Designing a nanobody against an insect Ig-like protein

The target is an Ig-like domain-containing protein from Obtectomera, a group of butterflies and moths, and the sequence here may be only part of it. Its site combines the largely hydrophobic face of a beta sheet with an acidic loop alongside. All the structures and binding effects described here are predicted by computer, not measured in a laboratory.

The target sequence: MCHVPKGDKPLTFKWSFNGGDVSLLPGLNIMNVGDMGSVLIIPSVTAKHSGNYTCTASNIVARASHHATLNVKVAPIISPFEFDEAVFYGESIQVMCHIPKGDMPLTLKWSFRDRPLERFDAVTITKMGPRSSILAIPSVTEKHSGNYTCTASNTVASTNHTATLNVQGTLDVI

The starting nanobody: EVQLVESGGGLVQAGGSLRLSCVASGIIYISTYMAWYRQPPGNERDWVATITIKKIKYADSVKGRFTVSRDNAKNTLYLQMNSLEPEDTATYYCWDFNPFIWGQGTLVTVSS

Residues are numbered sequentially along each chain, without an antibody numbering scheme. The target's sheet presents Gln94, Met96, Thr126, Met128 and Ile134, while its loop carries Glu82, Asp84, Glu85 and Glu91. Every change is made to the nanobody and compared with the working design, the best so far.

The first design is Lys54→Asp + Phe100→Lys. In CDR2, Lys54 forms salt bridges with the target's Asp84 and Glu91; in CDR3, Phe100 rests on its Thr126 and Met128. The pair ranks worse, with no reliable binding pose. An acid facing acids is a plausible cause, as is a charge beside methionine.

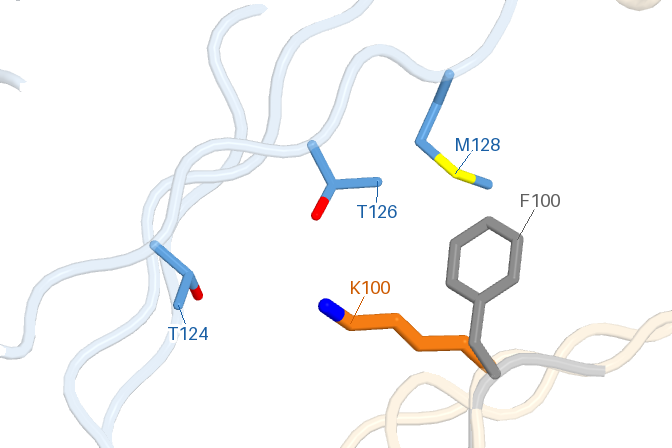
Phe100→Lys, overlaid on the earlier pose near Thr126 and Met128, with the old side chain gray, the new one orange and target residues blue. These views use one predicted model apiece and draw its polar contacts as dashes; the text counts only contacts that most of the models share.

Next comes Lys55→Ser + Phe97→Tyr. CDR2's Lys55 grazes the target's Asp84, and CDR3's Phe97 lies against its Gln94, Ile134 and Ala136. This ranks worse, and its placement is uncertain. Losing a positive charge near the acidic loop may matter, but the changes cannot be separated here.

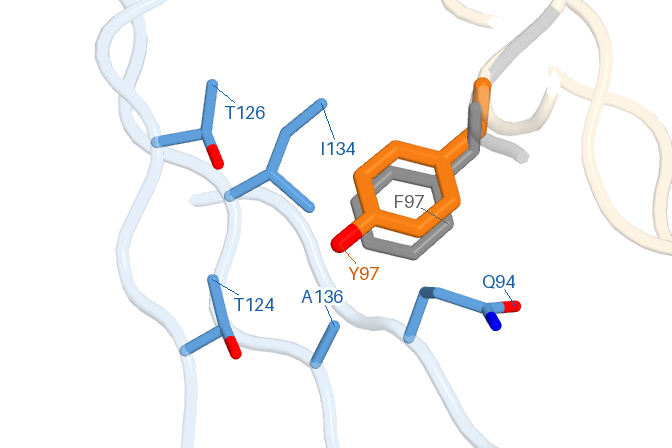
Phe97→Tyr beside the target's Gln94, Ile134 and Ala136.

Thr32→Trp + Tyr33→Gln alters CDR1, where Tyr33 leans on the target's Gln94 and Thr32 only brushes it. The design ranks worse and finds no dependable pose. Tryptophan may be too bulky, or glutamine a poor substitute for the ring.

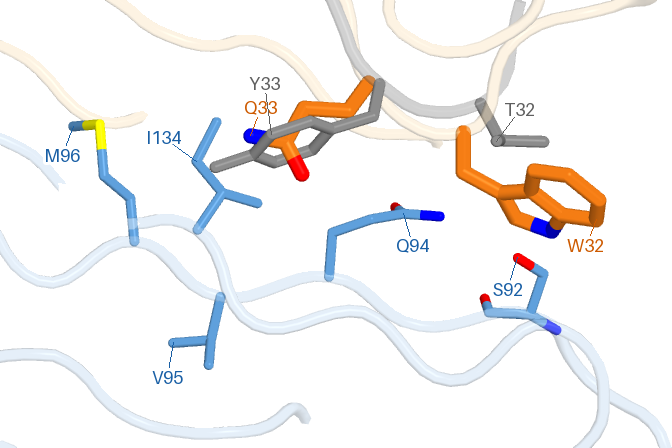
Tyr33→Gln and Thr32→Trp, overlaid on the earlier pose near the target's Gln94 and Met96.

Tyr33→Ala + Phe97→Gly + Phe100→Tyr changes the rings covering the target's sheet from Gln94 across to Met128. It ranks worse, with no trustworthy model of the complex. Removing two large side chains at once probably leaves too little surface against the sheet.

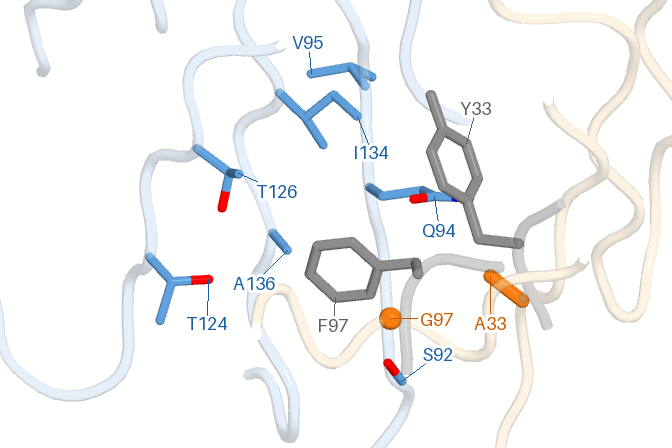
Phe97→Gly and Tyr33→Ala near the target's Gln94, Ile134 and Ala136.

In Tyr33→Phe + Ile53→Arg, the tyrosine is the one touching the target's Gln94, while CDR2's Ile53 has no consistent partner. The result ranks better and becomes the working design. Phe33 reaches Ile134 as well as Gln94, and Arg53 lightly contacts Asp84, Glu91 and Ser92. The nanobody's Thr52 gains a hydrogen bond to Asp84, and Lys54 trades its salt bridge with that residue for a hydrogen bond to the Glu85 backbone. A more hydrophobic ring and an extra positive charge could each help.

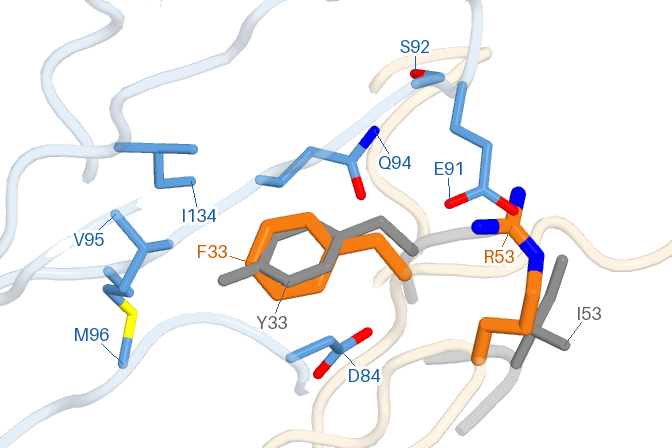
Tyr33→Phe and Ile53→Arg with the target's Asp84, Glu91, Gln94 and Ile134.

Lys57→Ser + Trp95→Phe shrinks two side chains. CDR2's Lys57 hydrogen-bonds to the backbone of the target's Pro80, and CDR3's Trp95 sits against its Met128 and Ile134. This design ranks far worse, and no pose is convincing. Serine is probably too short for that bond, and the smaller ring may cover less of the sheet.

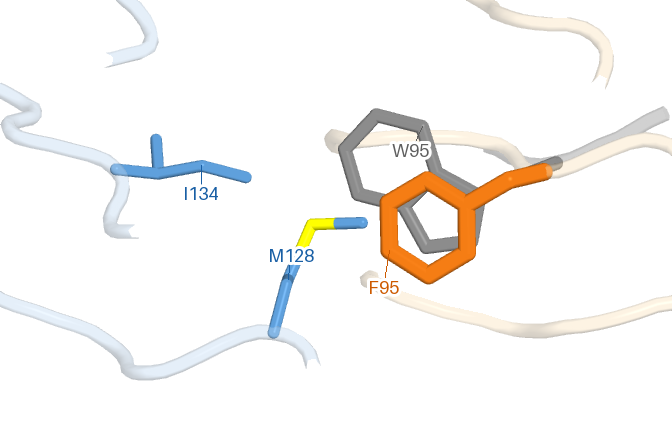
Trp95→Phe beside the target's Met128 and Ile134.

Lys57→Arg changes only the residue bonded to the target's Pro80. It ranks far better and is carried forward. Arg57 hydrogen-bonds to the backbones of Ser79, Pro80 and Met96 and to the Ser79 side chain, and it lies against Phe81. Arginine's broad, flat tip can donate hydrogen bonds in several directions, which likely suits this cluster of backbone oxygens.

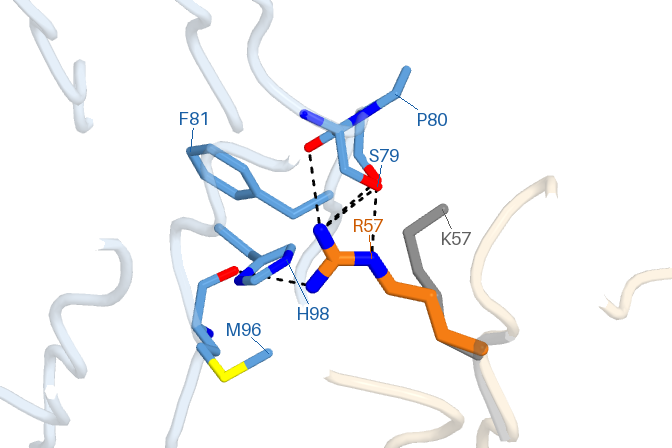
Lys57→Arg among the target's Ser79, Pro80, Phe81 and Met96.

Thr52→Ser + Lys54→Ser + Lys55→Arg reworks CDR2 along the target's loop. Thr52 bonds to Asp84, and Lys54 to Asp84 and the backbones of Glu85 and Ala86; Lys55 touches Phe83 and Asp84 and pairs with Glu85. Together the changes rank better, and all three join the working design. Both serines hydrogen-bond to Asp84, while Arg55 forms salt bridges with Glu82 and Glu85 and bonds to the Phe83 backbone. Small hydroxyls seem to fit around the aspartate while arginine spans the glutamates, though no single change can be credited.

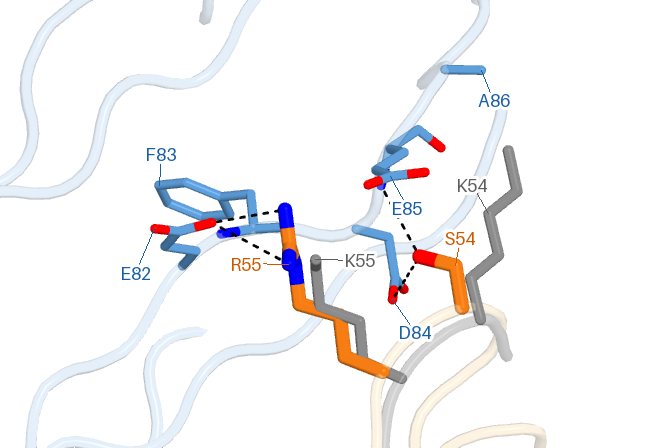
Lys55→Arg and Lys54→Ser along the target's loop from Glu82 to Ala86.

Phe97→Glu puts an acid in place of the ring on the target's Gln94, Ile134 and Ala136. The ranking is about the same, so Phe97 stays. Glu97 hydrogen-bonds to Gln94 but leaves the other two, while the nanobody's Tyr37 gains a bond to Ser132 and its Thr50 meets Met96. These gains may offset the lost hydrophobic contact.

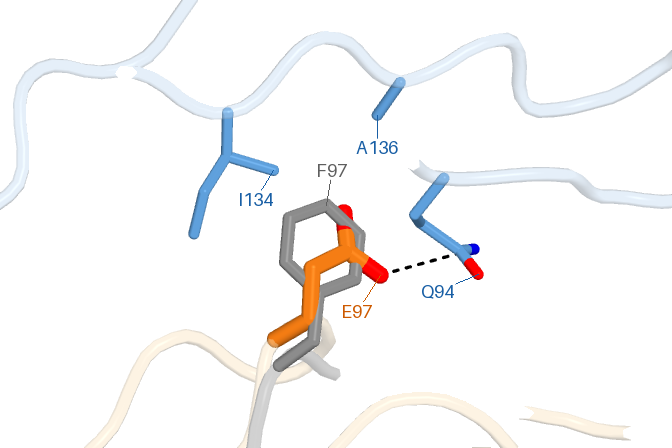
Phe97→Glu near the target's Gln94, Ile134 and Ala136.

With Arg57→Phe, a ring replaces the side chain bonded to the target's Ser79, Pro80 and Met96. This one ranks worse. Phe57 touches Phe81 and Glu82, and contacts shift across the sheet, but the ring cannot donate hydrogen bonds, which likely explains the drop.

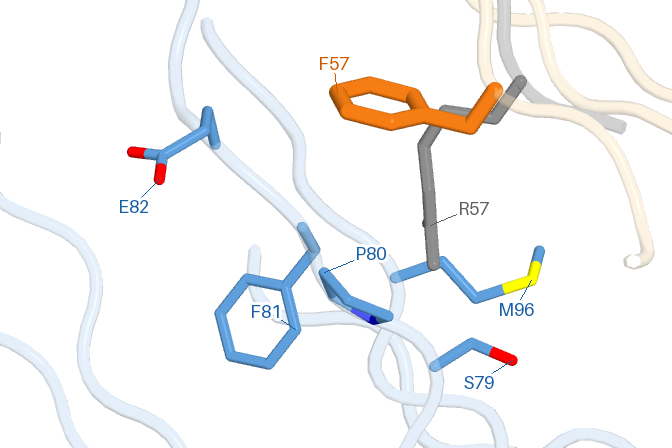
Arg57→Phe beside the target's Ser79, Pro80, Phe81 and Glu82.

Phe97→Glu + Asn98→Gln + Pro99→Glu rewrites a stretch of CDR3 in which only Phe97 steadily touches the target. It ranks far worse, without a credible pose. Since Glu97 alone is tolerated, suspicion falls on the other changes or the combination: proline may shape CDR3, and a second acid may be unwelcome on an acidic target.

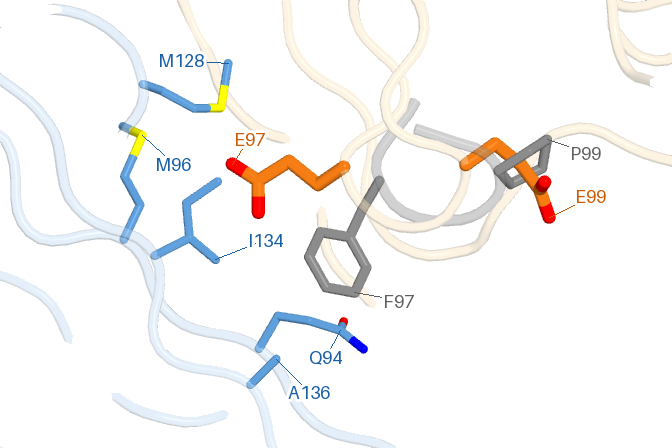
Phe97→Glu and Pro99→Glu, overlaid on the earlier pose near the target's Gln94, Met128 and Ile134.

Phe97→Tyr, now on its own, adds a hydroxyl to the ring on the target's Gln94, Ile134 and Ala136. The design ranks about level and is not kept. Tyr97 retains those contacts and bonds to Thr124, while Arg55 loses its salt bridge to Glu85. This points to Lys55→Ser as the trouble in the earlier pair, although the surrounding design has since changed.

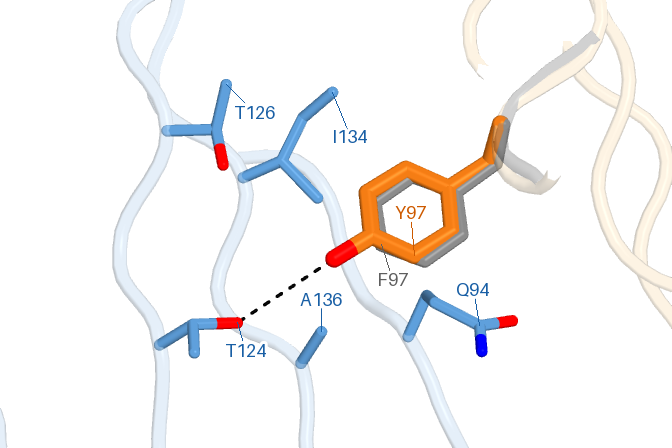
Phe97→Tyr with the target's Gln94, Thr124, Ile134 and Ala136.

Phe33→Asp + Arg57→Phe + Phe97→Tyr alters both rings near the target's Gln94 and Ile134, along with the arginine at its Pro80. The combination ranks far worse and cannot be placed reliably. Phe57 is already costly alone, and a charge against the target's Val95 and Ile134 probably adds to the damage.

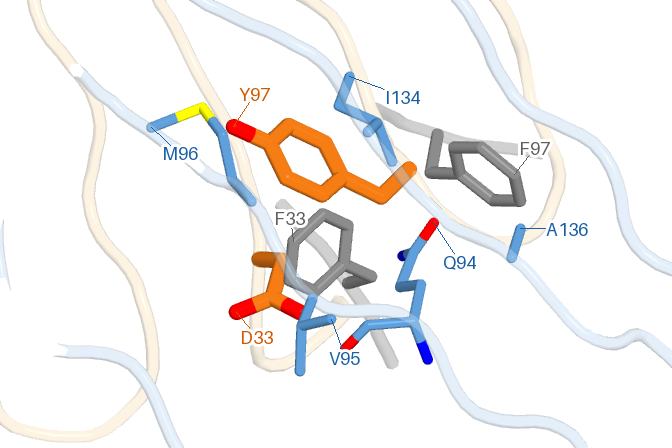
Phe97→Tyr and Phe33→Asp near the target's Gln94, Val95 and Ile134.

Tyr58→Glu changes a CDR2 residue with no lasting target contact. The ranking hardly moves, and Tyr58 remains. Glu58 finds no partner either, so the position probably lies outside the interface.

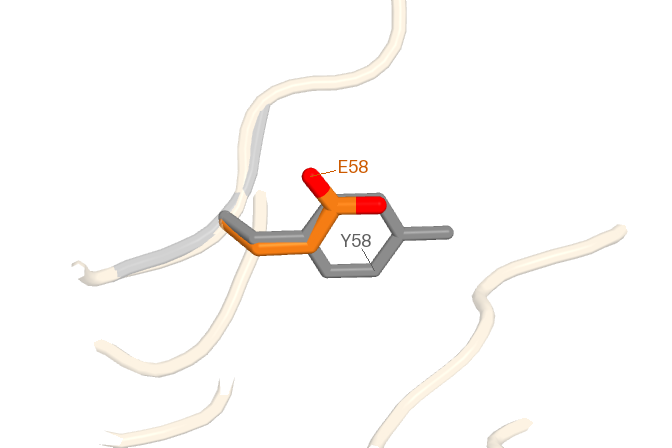
Tyr58→Glu, with no target residue close enough to draw.

Phe100→Gln swaps the ring on the target's Thr126 and Met128 for an amide. It ranks much the same, leaving the working design unchanged. Gln100 hydrogen-bonds to Thr126, perhaps compensating for the lost packing, while Arg55 again loses its salt bridge to Glu85.

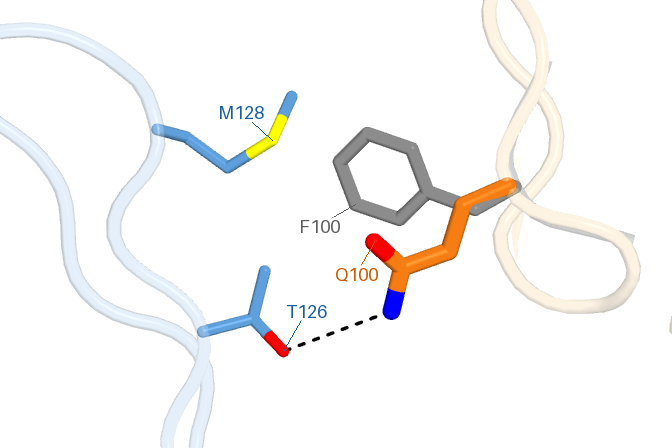
Phe100→Gln beside the target's Thr126 and Met128.

The best design overall carries Tyr33→Phe + Thr52→Ser + Ile53→Arg + Lys54→Ser + Lys55→Arg + Lys57→Arg. It ranks far better than the start, and its interface is predicted with confidence.

Its sequence: EVQLVESGGGLVQAGGSLRLSCVASGIIYISTFMAWYRQPPGNERDWVATISRSRIRYADSVKGRFTVSRDNAKNTLYLQMNSLEPEDTATYYCWDFNPFIWGQGTLVTVSS

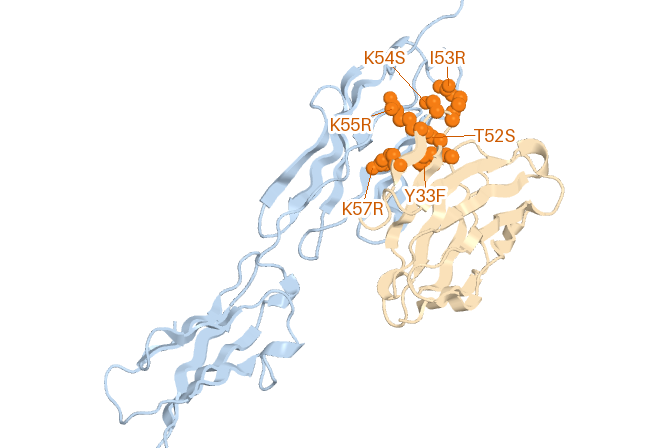
The final complex, with the target pale blue, the nanobody pale orange and the changed side chains as orange spheres.

For this target, the predictions favor a CDR2 rich in hydrogen-bond donors. The clearest preference is arginine at nanobody position 57, facing the target's backbone around Pro80. The best design also pairs Arg53 with the target's Glu91 and Arg55 with its Glu82 and Glu85, and sets Ser52 and Ser54 around Asp84. Over the sheet, the models favor aromatic cover: the nanobody's Phe33 against Gln94, Val95 and Ile134, and Trp95 against Met128 and Ile134, supported by the untested framework residues Tyr37, Trp47 and Trp102. Position 97 tolerates tyrosine or glutamate, 100 tolerates glutamine, and 58 tolerates glutamate.

The predictions argue against phenylalanine at 57. On the weaker evidence of combined changes, they also discourage an acid at 54, serine at 55 or 57, a small or polar residue at 33, a smaller ring at 95, and replacing Asn98 and Pro99.